The surface covered by this binder is formed mainly by two helices and a neighbouring glycine-rich loop, with hydrophobic side chains lying among charged ones. It belongs to proteasome assembly chaperone 3 from a Candidatus Bathyarchaeota archaeon. Nothing here has been tested at the bench: the structures and all effects on binding are a model's predictions.

Target sequence: MPFGMEPKIRCETLSKQGRTFTVYLLELENAVVSFFFEEGGPKLGTLALALPKASLQPPGLGGSSILLGYKNVNITRILAEYLSSRYGKLSLTSVFLQKEADFEAERSLLELAKTLK

Starting binder: SKKKIKKIKKAIKFAKKIQKSVEDGGDADEVDKELEKLIKKLEKMGMSPSFLKRLKRLVKRVKKNKDDKQKRLSLFNEIILRLEAFLDEQKDNQ

Structure prediction before any mutation:
Amino acid sequence: MPFGMEPKIRCETLSKQGRTFTVYLLELENAVVSFFFEEGGPKLGTLALALPKASLQPPGLGGSSILLGYKNVNITRILAEYLSSRYGKLSLTSVFLQKEADFEAERSLLELAKTLK
Amino acid sequence: SKKKIKKIKKAIKFAKKIQKSVEDGGDADEVDKELEKLIKKLEKMGMSPSFLKRLKRLVKRVKKNKDDKQKRLSLFNEIILRLEAFLDEQKDNQ
């Protein structure tokens, strides 16, 4: 019954105001990889890379870059930086939404990320 | 500490109040004055210099966009989200 060296994937879901968001998070030894998506199954969306503060030069500025995508860039950066800080690791964070996030959707995504303790 | 967390919560509540004033068509100069008060409160709390610098850049952008309500609201939302993320980090270090 025990599985071999399968990756540990966490899944959390949050529904608010008629929208449902899900995150899958894969924690590696040196990184966290996460996929935030809206109802309809996981999809790759806007992708951000954030580094933990200890590895940033110059120190003290938030380190994130958009690697792919043009939509939802602000919330994607915020989530990547938040997860990088929480886990003390490089964060690779993807956000795919069915429509551009409004203010409440952005708050719901951050709230969802907070559940990944 | 719990005192720092309470102060951050109050700062977030104040920021949301300012955002609501923007939504309601409040005077842009008055909004900008209140936003400067927010930054001074955050400075007195001993926030990290890098975090303050990021927030100050966002505030500067809000002030540059007096005639663009939607841009001002988007920038306020980013300020609030970053404060809320910071608050959650402080709760975890408690």

The binder is a 94-residue helical miniprotein that meets the target mostly through its fourth helix. Each mutant is made from, and compared with, the parent sequence, meaning the best design up to that point.

We begin with Glu78Tyr, in the binder's fourth helix, where the glutamate only grazes the target's Asn74 and Ile78. Predicted binding is greatly reduced. The model cannot place the mutant on the target with confidence, so there are no new contacts to read. The ring may be too bulky for this spot.

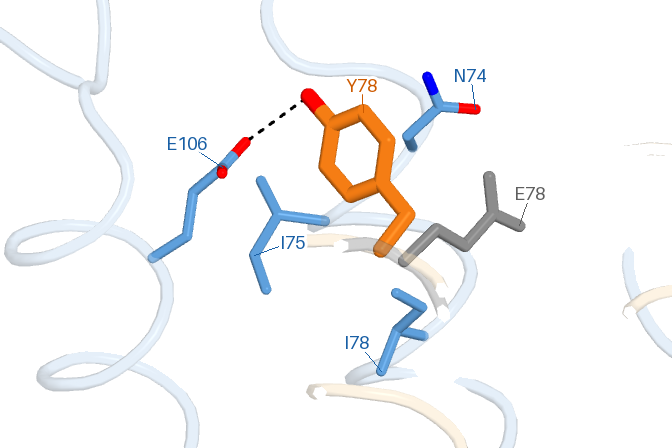
Glu78Tyr near the target's Asn74 and Ile78, with the old side chain gray, the new one orange and target residues blue. Each close-up shows one of several predicted models, with close polar atoms joined by dashes; only those that persist from model to model count as bonds in the text.

Arg54Tyr, in the third helix, replaces an arginine that hydrogen-bonds to the backbone of the target's Gly62 and forms a salt bridge with its Glu81. Predicted binding is essentially unchanged. The tyrosine finds no lasting partner, and the binder's Ala85 and Asp92 also lose contacts. Apparently the interface can manage without this arginine.

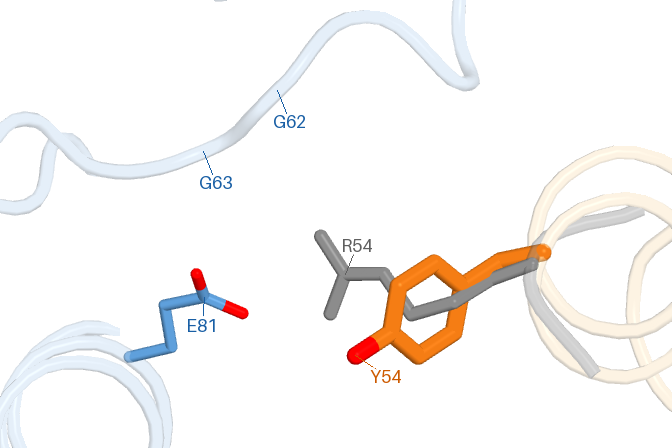
Arg54Tyr beside the target's Gly62, Gly63 and Glu81.

Asp92Met alters the end of the fourth helix, where the aspartate pairs with the target's Arg86 and Lys117. Again, predicted binding stays about level. Methionine merely brushes Arg86. Salt bridges at an exposed edge compete with water, which may explain why these seem to be worth little.

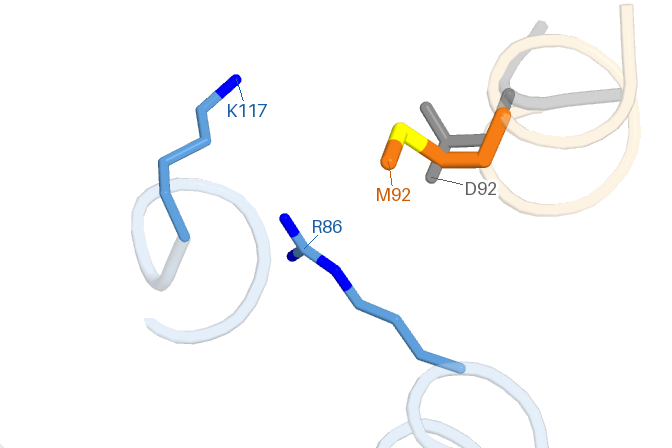
Asp92Met with the target's Arg86 and Lys117.

Glu84Pro falls within the same helix, at a glutamate that forms a salt bridge with the target's Arg107. The mutation sharply reduces predicted binding, and no reliable bound arrangement emerges. Proline both removes the charge and lacks the backbone NH that a helix needs, so either defect could be responsible.

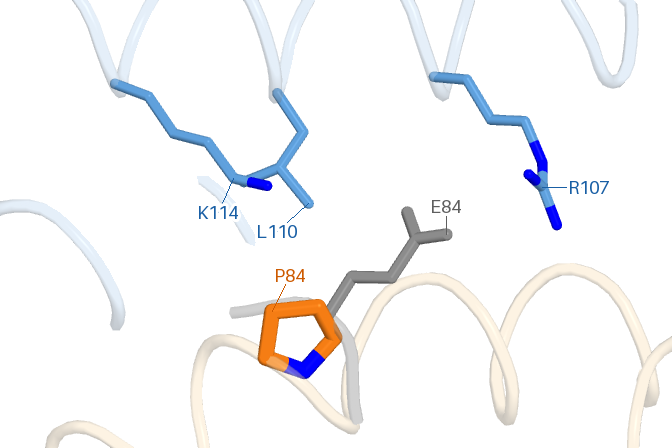
Glu84Pro laid onto the parent's pose, near the target's Arg107, Leu110 and Lys114.

In Ala85Met, the residue replaced is a small one resting against the target's Leu110. Predicted binding is reduced. The methionine lies against the target's Glu81 and Tyr82 instead, and the binder's Arg82 loses its packing on the target's Ile78. There is probably little room here beyond a methyl group.

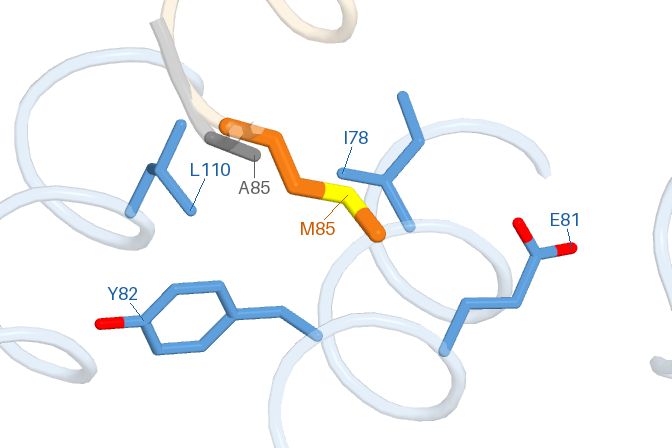
Ala85Met among the target's Ile78, Glu81, Tyr82 and Leu110.

One turn along, Glu89Phe removes a hydrogen bond to the target's Ser85. This mutant also shows reduced predicted binding. The ring lies along the target's Leu56, Gln57, Pro58 and Pro59, a stretch that may be too mobile to repay the lost contact with the helix.

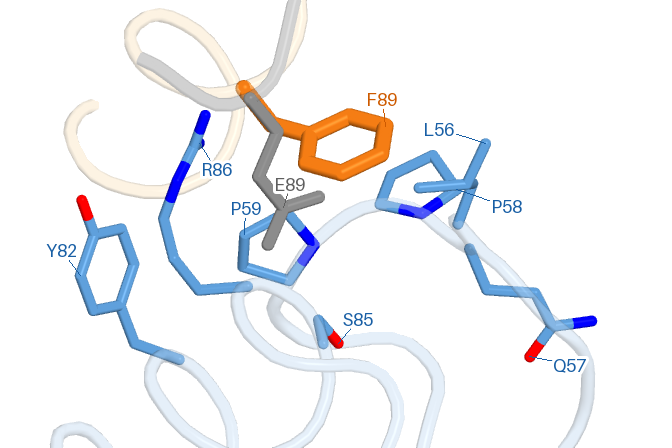
Glu89Phe with the target's Leu56 to Pro59, Tyr82, Ser85 and Arg86.

Lys16Val takes us to the binder's first helix, where the lysine sits close to the target's Arg107, another positive charge. Predicted binding is improved, and the mutant becomes the parent sequence. Valine makes no persistent contact with the target, so the likely benefit is relief of repulsion. A mutation can help without adding an interaction.

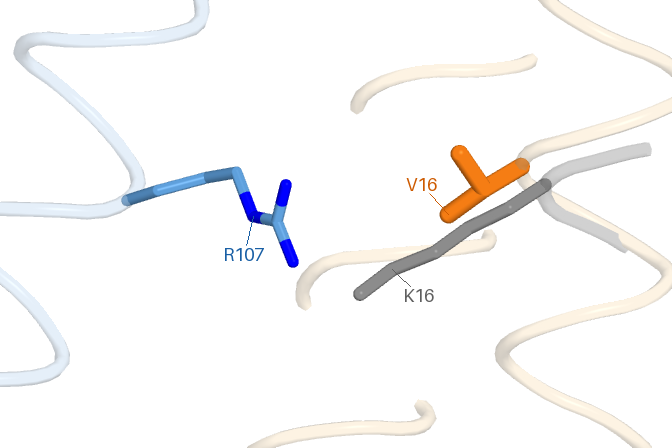
Lys16Val near the target's Arg107.

Glu84Met exchanges the acidic partner of the target's Arg107 for a long, neutral side chain. The result is reduced predicted binding. Methionine still packs against the arginine but cannot balance its charge. Since methionine suits helices well, this suggests that the charge itself matters.

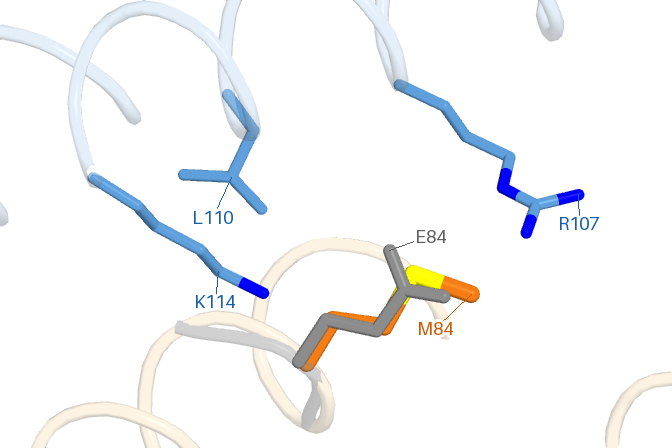
Glu84Met with the target's Arg107, Leu110 and Lys114.

Asn77Leu/Ala85Glu changes two fourth-helix residues, which rest on the target's Phe103 and Leu110 respectively. Together they reduce predicted binding. The binder shifts: leucine spreads over the target's Phe103, Glu106, Arg107 and Leu110, while glutamate scarcely reaches its Tyr82 and Ser85. The binder's Glu23 and Gln70 gain contacts, but its Ile80 and Leu81 leave Phe103. The new arrangement seems a poorer fit, though neither mutation can be singled out.

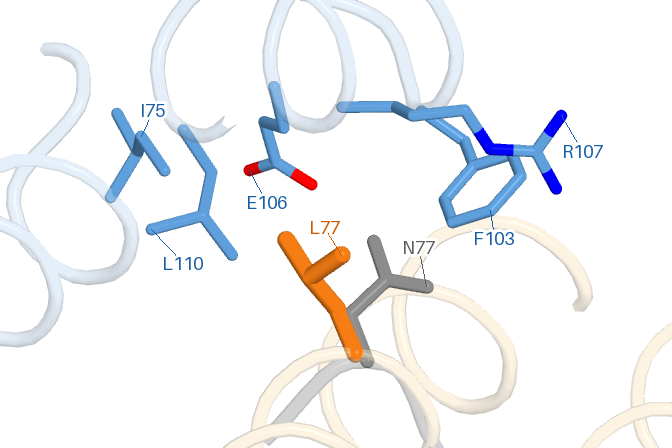
Asn77Leu near the target's Phe103, Glu106, Arg107 and Leu110, with the old binder laid onto the new pose.

Asn77Ile changes only the asparagine that lies against the target's Phe103. Predicted binding is reduced by a wide margin. Isoleucine packs on the same ring, so the contacts do not explain the loss. Its branch close to the backbone may be awkward here.

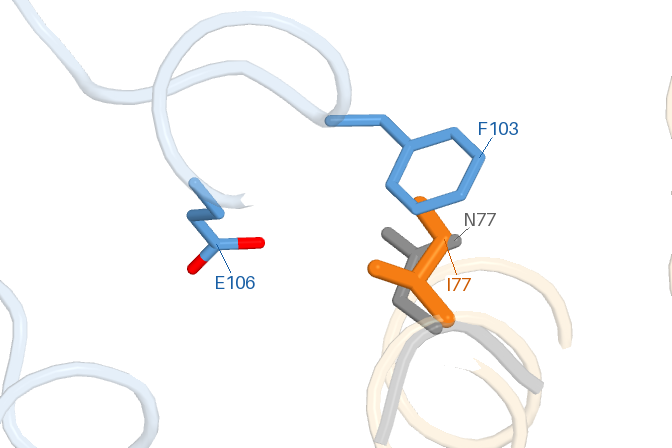
Asn77Ile beside the target's Phe103 and Glu106.

With Ala85Lys, the methyl group on the target's Leu110 gives way to a long, positive side chain. There is a large reduction in predicted binding. Lysine settles against the target's Ser85 and the binder moves, gaining contacts through its Leu73, Ser74 and Glu78 while its Ile80 and Leu81 come off the target's Phe103. Neutral, acidic and basic replacements have all lost the Leu110 contact, which points to size as the shared problem.

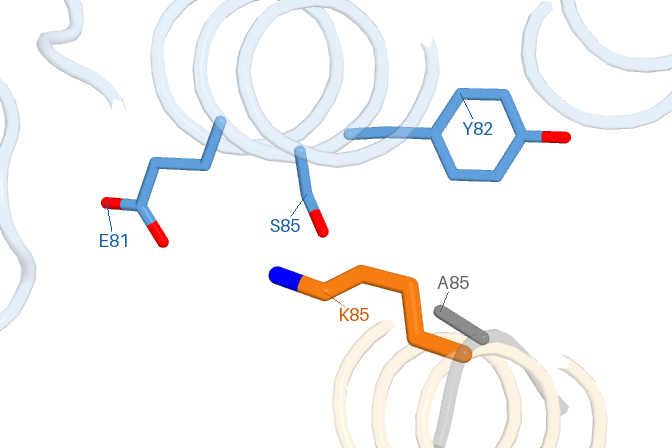
Ala85Lys near the target's Glu81, Tyr82 and Ser85, with the old binder laid onto the new pose.

Arg54Met/Glu84Gln neutralises the binder's partners for the target's Glu81 and Arg107. For this pair, predicted binding is reduced. Methionine has no stable contact, and glutamine lies on the target's Leu110. The binder's Asp88 also trades its bonds to the target's Tyr82 and Arg86 for a salt bridge with Lys114. The earlier mutants make position 84 the likelier cause, but this one does not isolate it.

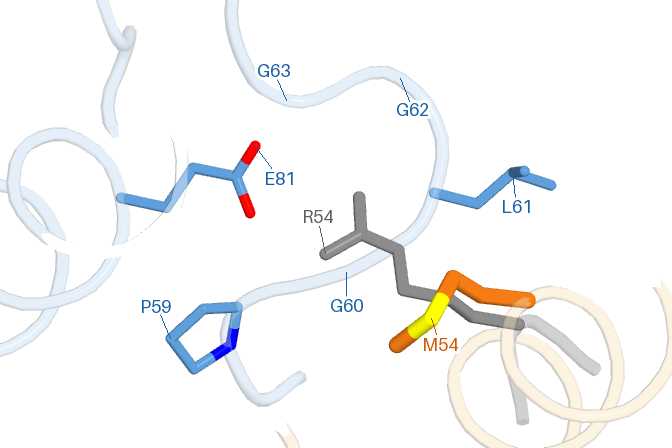
Arg54Met beside the target's Pro59 to Gly63 and Glu81.

In Arg82Gln/Asp92Leu, the arginine being replaced packs on the target's Ile78 and pairs with its Glu81, while the aspartate pairs with its Arg86. Predicted binding is strongly reduced. Glutamine hardly reaches either partner, leucine packs on Arg86, and the binder's Asp88 loses its own salt bridge to that arginine. Because methionine was tolerated at 92, suspicion falls on the loss of the binder's Arg82, although leaving Arg86 without an acidic partner could contribute.

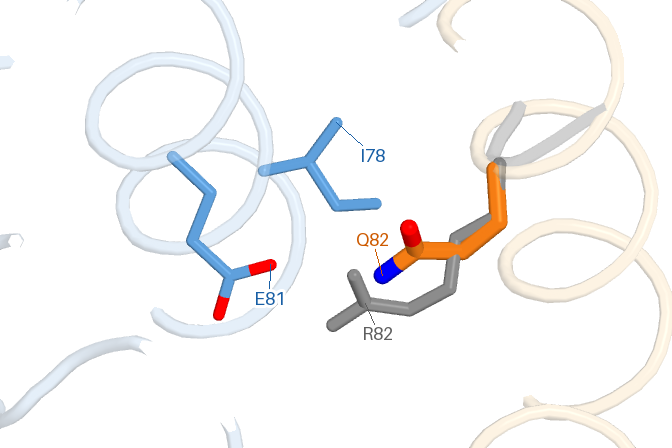
Arg82Gln with the target's Ile78 and Glu81.

Gln19Leu/Ile80Phe involves two residues near the target's Phe103: the first-helix glutamine skims it, and the fourth-helix isoleucine packs on it. The mutant has reduced predicted binding. Leucine makes no steady contact, and the new phenylalanine lies on the target's Arg107. The binder's Glu84 switches from Arg107 to Lys114, and its Leu81 moves from Phe103 to Leu110. Poorer coverage of Phe103 is a possible cause, but the two mutations cannot be separated.

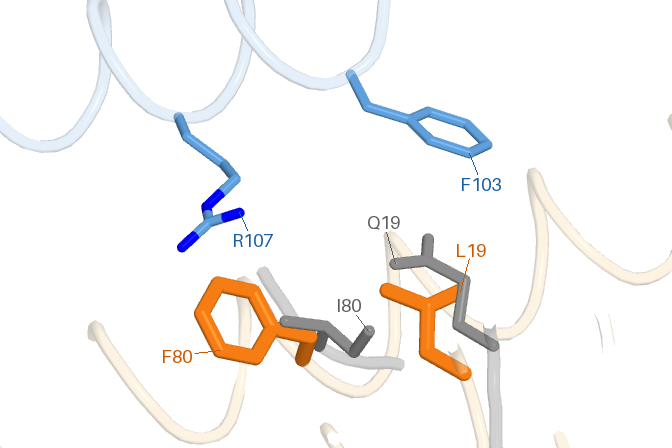
Gln19Leu/Ile80Phe near the target's Phe103 and Arg107.

Glu84Gln, on its own, keeps the shape of the residue paired with the target's Arg107 but removes its charge. Predicted binding is heavily reduced. The binder shifts, glutamine packs on the target's Lys114, and the binder's Asn77, Ile80 and Leu81 all leave the target's Phe103 as its Glu23 takes over that ring and Arg107. The acid seems to hold the helix in register. Why the loss was milder alongside Arg54Met is unclear.

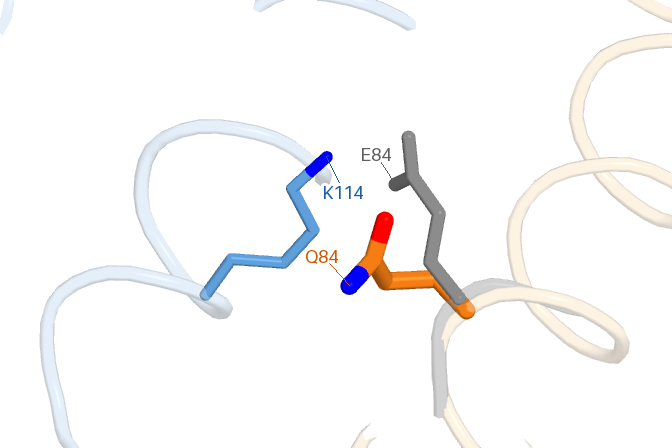
Glu84Gln beside the target's Lys114, with the old binder laid onto the new pose.

Glu84Asp shortens the same partner of Arg107 by one carbon and keeps the charge. Predicted binding is much the same as the parent's, and glutamate is retained. Aspartate pairs with the target's Lys114 instead and packs on Leu110, despite lying near the acidic Glu111. The binder's Ile80 and Leu81 lose the target's Phe103, but Leu81 gains Leu110. Negative charge appears to matter more here than the particular basic partner.

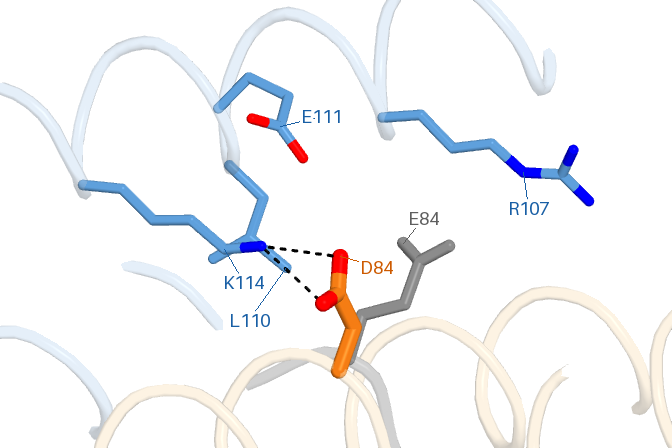
Glu84Asp among the target's Arg107, Leu110, Glu111 and Lys114.

Glu89Leu replaces the glutamate hydrogen-bonded to the target's Ser85. It improves predicted binding and is carried into the parent sequence. Leucine nestles among the target's Pro59, Tyr82, Ser85 and Arg86. Unlike phenylalanine, it stays against the target helix, so a medium-sized aliphatic group probably fits this patch better than either the ring or the acid.

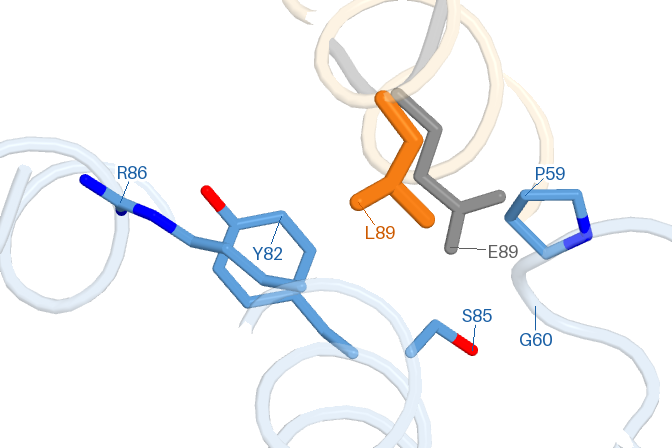
Glu89Leu with the target's Pro59, Tyr82, Ser85 and Arg86.

Gln19His/Asn77Ala changes the glutamine that skims the target's Phe103 and the asparagine that rests on it. Predicted binding is improved, and both mutations are kept. Histidine and alanine each pack on Phe103, although the binder's Leu81 no longer does. Histidine offers a flat ring, while alanine favors a helix and takes little room. Either or both could account for the gain.

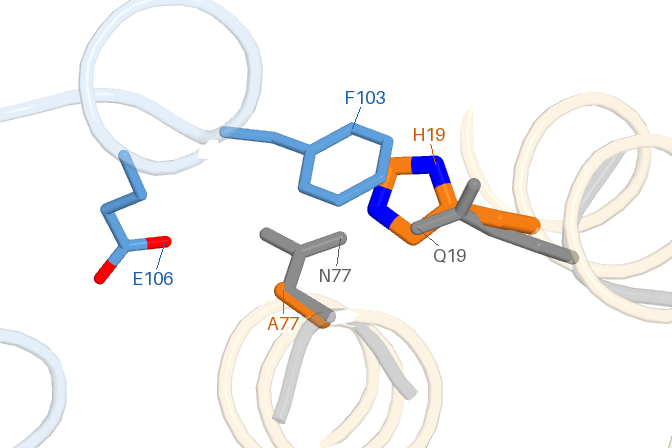
Gln19His/Asn77Ala near the target's Phe103 and Glu106.

The best design overall is Lys16Val/Gln19His/Asn77Ala/Glu89Leu. Its predicted binding is greatly improved over the starting binder's, and its interface is modelled with confidence.

Final binder: SKKKIKKIKKAIKFAVKIHKSVEDGGDADEVDKELEKLIKKLEKMGMSPSFLKRLKRLVKRVKKNKDDKQKRLSLFAEIILRLEAFLDLQKDNQ

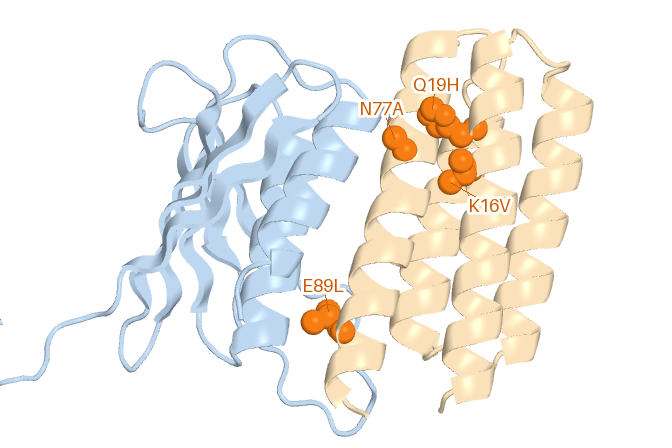
The final complex, with the target pale blue, the binder pale orange and the side chains that differ from the start as orange spheres.

For this target, the predictions favor a helix that combines close nonpolar packing with well-placed charges. The binder's His19, Ala77 and Ile80 surround the target's Phe103, and its Leu81 lies on the target's Ile78, Glu106 and Arg107. Binder position 85 does best with alanine, against the target's Tyr82 and Leu110, and position 89 with leucine, against the target's Tyr82, Ser85 and Arg86. The clearest charge preference is for an acid at binder position 84, facing Arg107 or Lys114. The binder's Arg82, paired with the target's Glu81, is probably worth keeping, as is its Asp88 on the target's Tyr82 and Lys114, though neither was varied alone. Binder positions 54 and 92 appear more forgiving.

The predictions argue against a positive charge at binder position 16 near the target's Arg107, a neutral residue or proline at 84, long side chains at 85, isoleucine at 77, tyrosine at 78 and phenylalanine at 89.